Researcher: A phenylalanine sits in a loop of our target, a methyltransferase from a viral metagenome. How does the binder meet it?

Target: MIHLFCGGRSSLNKLNEELDGLKVVINFGFLYCKKFDILFWGDTIVGDKLKEIYIEKPSFKLVALEKHGGKASDWVDEYYAYKFGVFTTVWALMWLRERYDDDIYVYGLDGDGIAYYDKAVEQNSVEERIRGLKICYSQLDALPKAGIYNMNLNSPYKGFEFCR

Starting minibinder: MLYLEAKSEDGSFTFFIAQDEDENIYYLTAIFKKDGKEYALPPIEVDDSEKTAEEALEEYVEKVKKGDYDEKKILRLN

Predicted complex (target, then binder):
Amino acid sequence: MIHLFCGGRSSLNKLNEELDGLKVVINFGFLYCKKFDILFWGDTIVGDKLKEIYIEKPSFKLVALEKHGGKASDWVDEYYAYKFGVFTTVWALMWLRERYDDDIYVYGLDGDGIAYYDKAVEQNSVEERIRGLKICYSQLDALPKAGIYNMNLNSPYKGFEFCR
Amino acid sequence: MLYLEAKSEDGSFTFFIAQDEDENIYYLTAIFKKDGKEYALPPIEVDDSEKTAEEALEEYVEKVKKGDYDEKKILRLN
Repeated sequence: MIHLFCGGRSSLNKLNEELDGLKVVINFGFLYCKKFDILFWGDTIVGDKLKEIYIEKPSFKLVALEKHGGKASDWVDEYYAYKFGVFTTVWALMWLRERYDDDIYVYGLDGDGIAYYDKAVEQNSVEERIRGLKICYSQLDALPKAGIYNMNLNSPYKGFEFCR
Repeated sequence: MLYLEAKSEDGSFTFFIAQDEDENIYYLTAIFKKDGKEYALPPIEVDDSEKTAEEALEEYVEKVKKGDYDEKKILRLN
């Protein structure tokens, strides 16, 4: 089992729960999740923040989009080469499907343009983020969907099977 | 961050652009459908200092119309 925590606020319901399998957090989610296995990021400023907070390389696995390691570039365990999409969620799902055969449970596909870690960074306007999320969902629809589950039963994204 | 989407006149291509302000570039890519399958063109990066996103997208649309991309690097998505 793989648990992928995206930035949507519904992620908070399970973010700090003990779960069986791999726990994957994206971007600034590492500031809010107490225990996880993998951090995946697409923005250079996440790598910069890691170096600001940690004195030495943290124990969780560090995976970054190629060229986007930031100040933490020497700590990155694996770089992901850009192939498709413009959103960290899309890249993380592609990376996970390339590495693992396990089912993927996706949290925080909320569509409302609000991330639980919004206070940690300057953000685009809500309207711009909502427009971006619609594009993100069209990109998700282009990916294989078997074994990927949407853990938000109220999600506007209908492409993945819902799971309770 | 700026995100734009556009479609070709016949609807066969969907184009995406995003601005990466940290790297000062536009990412550009496209998807197309052929024989019921979806494919992504290899992405390109364009310097954001000399063009607007709209200009970069328009130029990319023209490149794709002319078939100006590496067919060997087309990625099947599904």

Modeller: That is target F84, contacted by binder I31, A40 and L77. Nearby, the binder's strands lie against target Y82, V86 and a helix carrying I135 and Q139. Structures and the effects of substitutions are all inferred by computation, not measured. Each mutant is compared with the reference, the best design so far.

Researcher: Where does L77→V land relative to the starting reference?

Modeller: Below it, by prediction. In the binder's tail, L77 touches target F84 and A142; with valine, no reliable complex emerges. The shorter side chain may fail to span them.

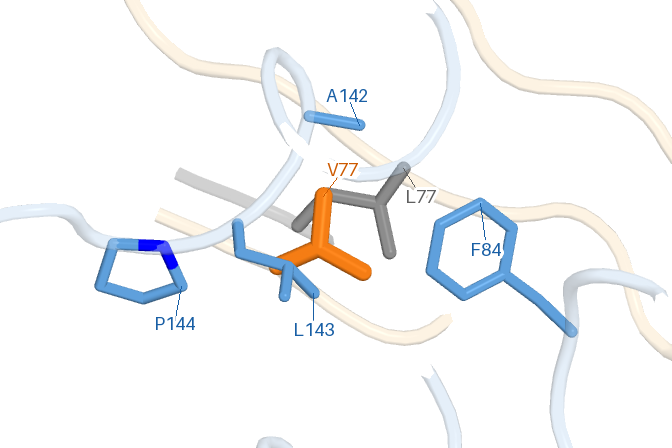
L77→V near target F84 and A142, with the old side chain gray, the new orange and target residues blue. Throughout, dashed lines are the polar contacts of just the one model drawn; the text counts only contacts that most of the models share.

Researcher: Does L4→Y hold the target as well?

Modeller: Yes, about as well in the prediction. Either side chain, on the first strand, only grazes target I135, so the ring seems to add little. Binder N78 gains contact with target P144, but the reference stays.

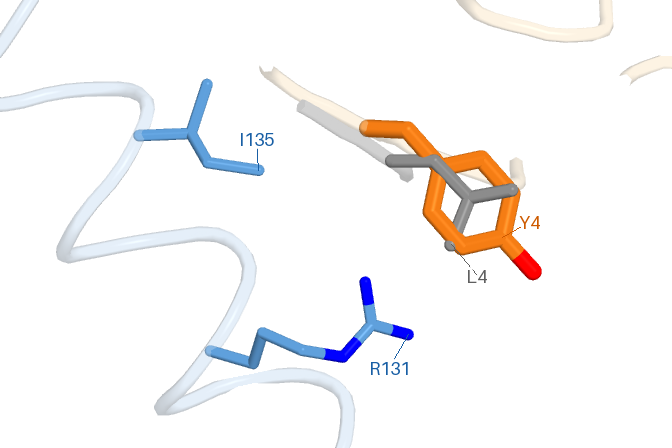
L4→Y beside target R131 and I135.

Researcher: Is A40→N + L77→M + N78→R going to bind worse?

Modeller: Yes, worse is the prediction, with no dependable placement. Binder A40, on the fourth strand, and L77 both meet target F84, while N78 skims A142. A polar amide may suit that ring poorly, but no substitution is isolated.

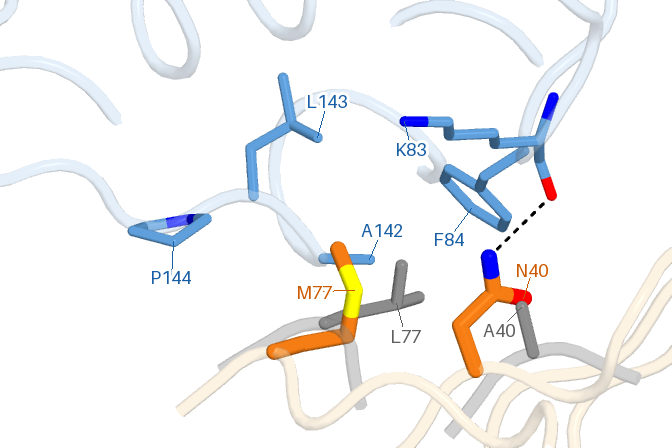
L77→M and A40→N around target F84 and A142.

Researcher: Where does T29→I land?

Modeller: Below the reference, as modelled, and its docking is uncertain. Binder T29, on the third strand, has no consistent target contact, so lost contacts don't explain this.

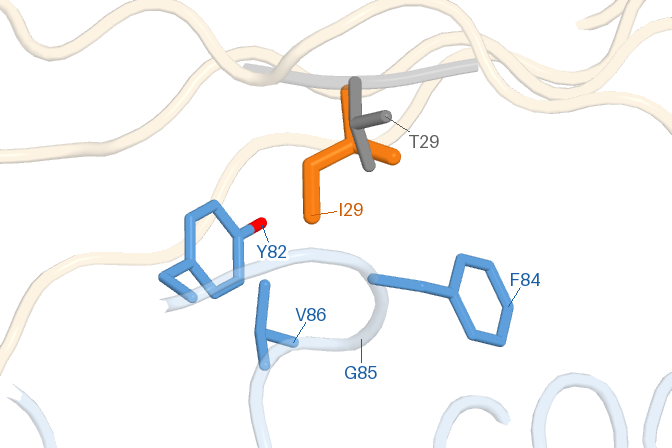
T29→I, overlaid on the earlier design's pose, near target Y82, F84 and G85.

Researcher: Does Y27→K keep its hold?

Modeller: Yes, its predicted hold is far better, and it becomes the reference. On the third strand, tyrosine hydrogen-bonds to target H68 and leans on Y82. Lysine gives up that bond, keeps Y82 and reaches target W91. Binder T29 now touches target F84 and binder E45 bonds to Y82, although binder D22 nears the like-charged target D43. A slender, flexible chain may let the sheet settle better than a ring does.

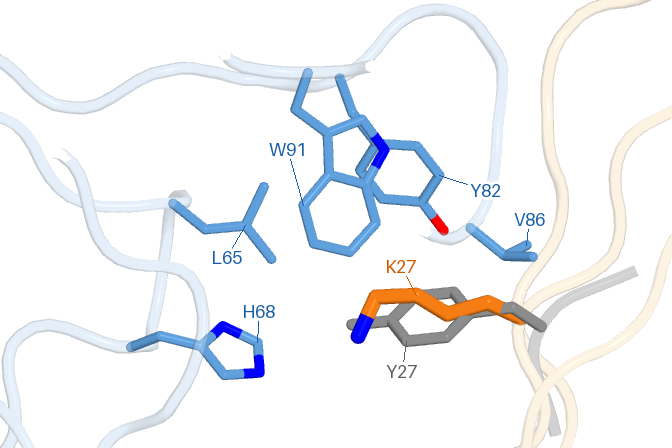
Y27→K among target H68, Y82 and W91.

Researcher: Will K27→W + L77→M bind worse?

Modeller: Yes, far worse by prediction. Lysine's contacts with target Y82 and W91, and leucine's with F84 and A142, give way to an unresolved arrangement. Crowding by another ring at 27 is plausible, but methionine could also be responsible.

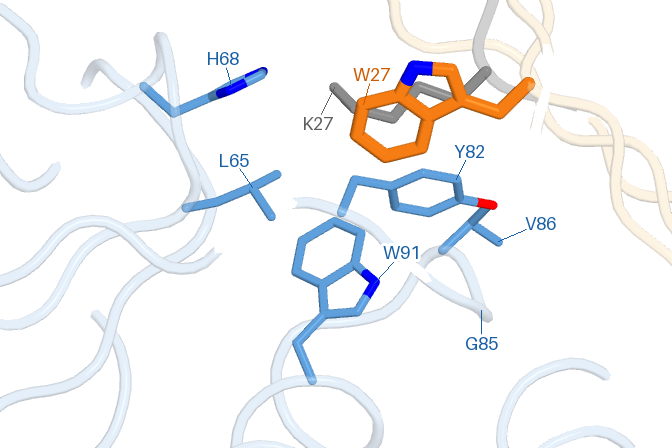
K27→W near target H68, Y82 and W91.

Researcher: Where does E23→Q + A40→D + L41→I fall?

Modeller: Far below the reference, with no trustworthy complex predicted. Binder loop residues E23 and L41 normally touch target H68 and brush K83, respectively. Aspartate at 40 would put charge against target F84, which could be costly, though the substitutions can't be separated.

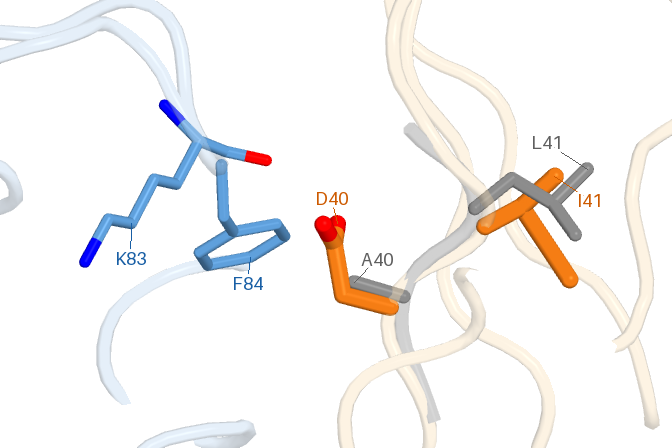
A40→D and L41→I beside target K83 and F84.

Researcher: Does E38→N hold on as well?

Modeller: No, it is predicted to hold less well. This fourth-strand position keeps touching target A142 and adds a hydrogen bond to its backbone. Binder Y3 gains target G132, but binder D20, K27 and T29 lose packing against target H68, W91 and G85, respectively. Those losses may outweigh the new bond.

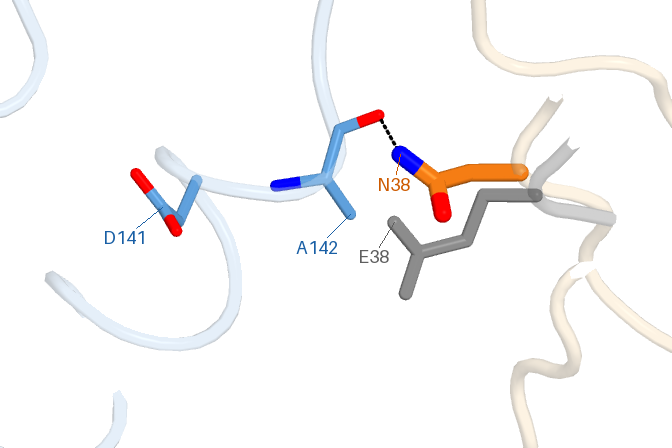
E38→N beside target D141 and A142.

Researcher: Is M1→N + D20→S + N78→V a worse binder?

Modeller: Yes, far worse computationally, without a settled position. In the reference, binder M1 makes a backbone hydrogen bond to target N124, second-strand D20 bonds to H68, and N78 rests against P144. Serine might be too short for H68, but its share is unknown.

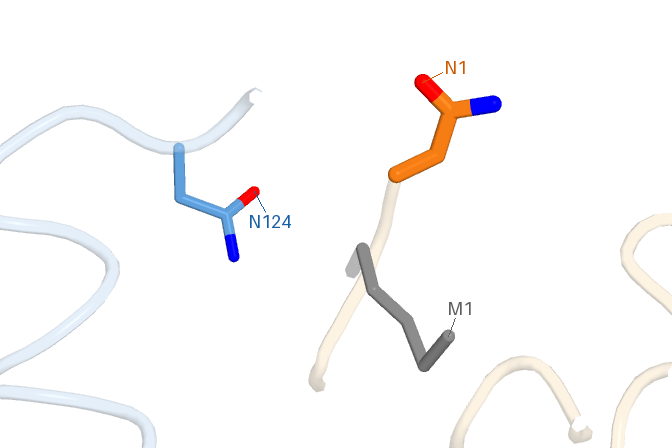
M1→N, overlaid on the earlier design's pose, near target N124.

Researcher: Where does F16→Y + T29→E + E38→A land?

Modeller: Above the reference in the prediction, so all are carried forward. On the second strand, tyrosine keeps phenylalanine's contacts with target F84, I135 and Q139 and adds a hydrogen bond to S138. Glutamate keeps threonine's contact with target F84 and G85 while bonding to Y82, Q139 and the G85 backbone. Alanine still touches target A142.

Binder M1 loses its bond to target N124, and D20 and K27 lose packing against H68 and W91. The new polar network probably more than compensates, though no substitution earns individual credit.

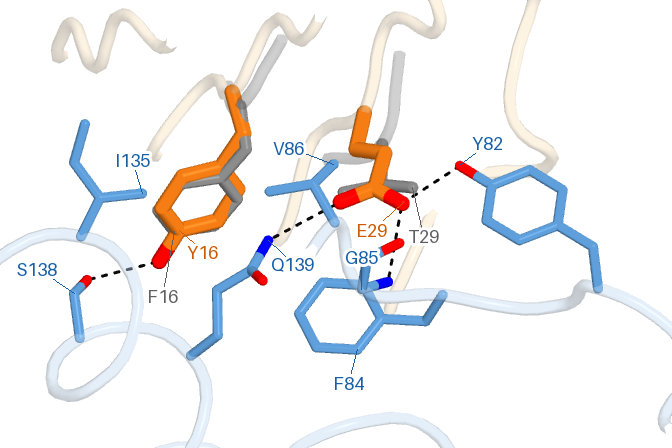
F16→Y and T29→E among target Y82, F84, G85, S138 and Q139.

Researcher: Does D22→N + P43→W + N78→Y hold on as well?

Modeller: No, its modelled hold is far weaker. Binder D22, in a loop, bonds to the side chain and backbone of target T44 and touches H68. Asparagine removes the charge near target D43 but keeps no stable contact. Tryptophan at loop position 43 meets target Y82 as proline does, and tyrosine at 78 extends from P144 to A142 and L143. Losing the T44 anchor may matter most.

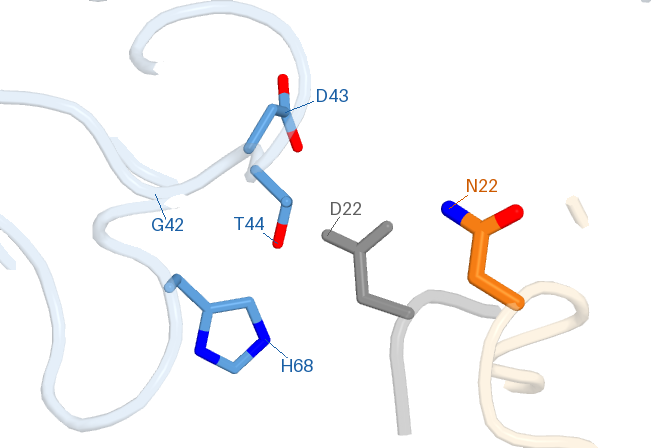
D22→N near target D43, T44 and H68.

Researcher: Is E5→Q + T14→Y going to bind worse?

Modeller: Yes, far worse is expected, and its placement is unreliable. Binder E5, on the first strand, lies against target I135 and bonds to S138, which second-strand T14 scarcely reaches. Either the lost charge or the added bulk could disturb the fit along this helix.

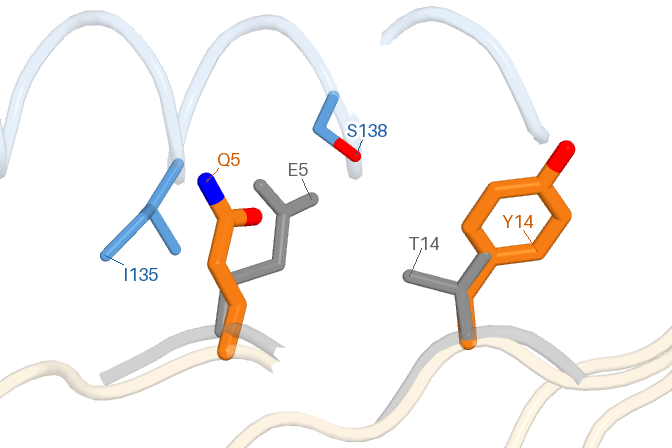
E5→Q and T14→Y, overlaid on the earlier design's pose, beside target I135 and S138.

Researcher: Where does Y16→S + E29→S land?

Modeller: Far below the reference, by prediction. Serine at 16 bonds to target Q139 but loses the ring's packing and the S138 bond. Serine at 29 retains only the bond to target G85's backbone. Binder M1, Y3 and P43 gain contacts, apparently too little to offset this. Hydroxyls seem insufficient without reach and bulk.

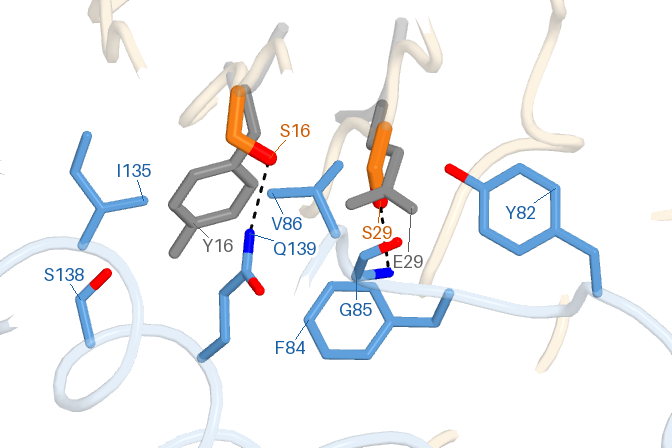
Y16→S and E29→S among target Y82, F84, G85, I135, S138 and Q139.

Researcher: Does E23→G keep its hold?

Modeller: No, the predicted hold is far poorer, with no convincing docking. Binder E23 lies against target K67. Glycine removes that contact and a complementary charge, and may also loosen the loop carrying binder D22.

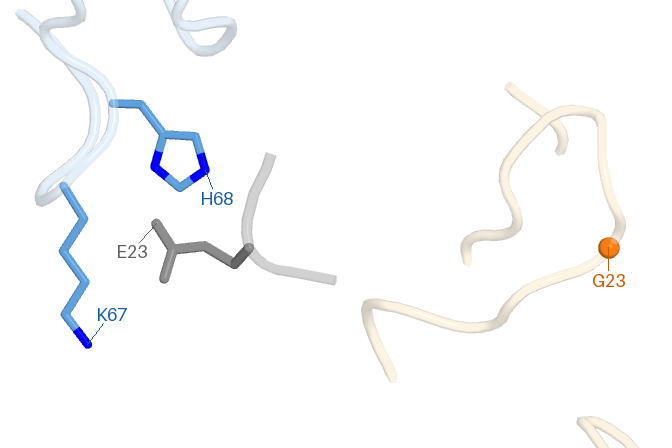
E23→G, overlaid on the earlier design's pose, near target K67 and H68.

Researcher: Will A38→N + N78→S bind worse?

Modeller: No, better by prediction, making it the reference. Asparagine keeps contact with target A142 and bonds to its backbone, while serine preserves the P144 contact. The same bond came with a worse result for E38→N, but here no losses appear elsewhere. Binder Y16 and E29 may steady the interface enough for it to help, or serine may supply the gain.

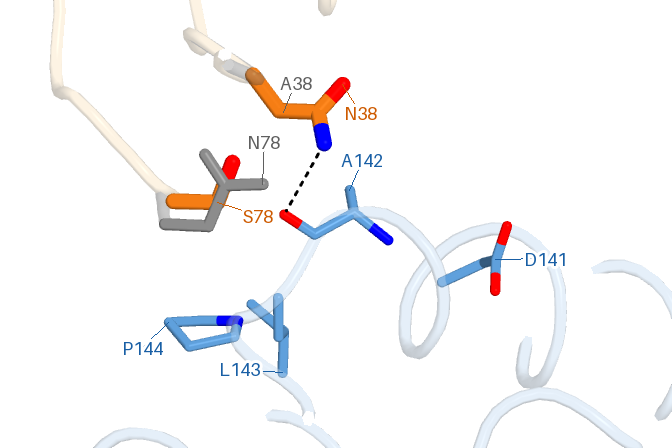
A38→N and N78→S near target A142 and P144.

Researcher: Where does L77→Y land?

Modeller: Far below the reference, with no credible complex predicted. Leucine fits against target F84 and A142, where a large ring with a hydroxyl may not. Valine also fares worse, suggesting that size and shape both matter.

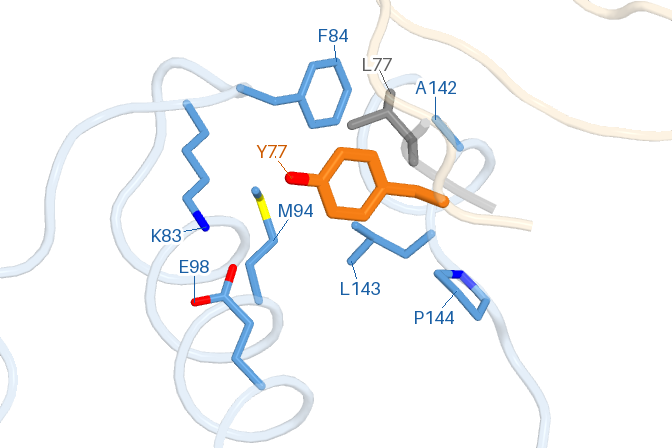
L77→Y among target F84, A142, L143 and P144.

Researcher: Which design is best overall?

Modeller: The one carrying F16→Y + Y27→K + T29→E + E38→N + N78→S. It is predicted to bind far better than the start, with a confidently modelled interface.

Final design: MLYLEAKSEDGSFTFYIAQDEDENIYKLEAIFKKDGKNYALPPIEVDDSEKTAEEALEEYVEKVKKGDYDEKKILRLS

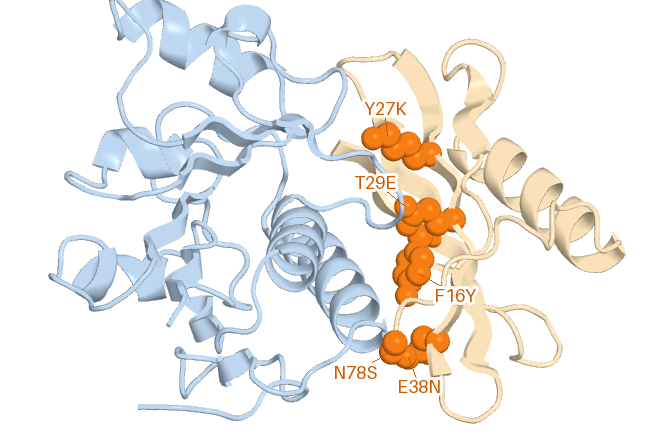
The whole final complex, with the target pale blue, the binder pale orange and side chains that differ from the start as orange spheres.

Researcher: What does this target want from a binder?

Modeller: The predictions favor nonpolar company for target F84: leucine at binder 77, alongside I31 and A40. They favor a slender lysine at 27 against target Y82 and, taken together, tyrosine at 16 against the I135 helix and glutamate at 29 bridging Y82, G85 and Q139. Binder Y3 and A18 cover target V86 in the best design, though neither is varied.

At the edges, they favor keeping binder E23 by target K67 and, less certainly, D22 on T44, D20 on H68 and E5 on S138. Asparagine at 38 is favored only in the later background, with serine at 78.

They disfavor aromatic rings at 27, valine or tyrosine at 77, isoleucine at 29, glycine at 23, and shrinking 16 and 29 together. Polar residues at 40 also look risky, though they appear only in combinations.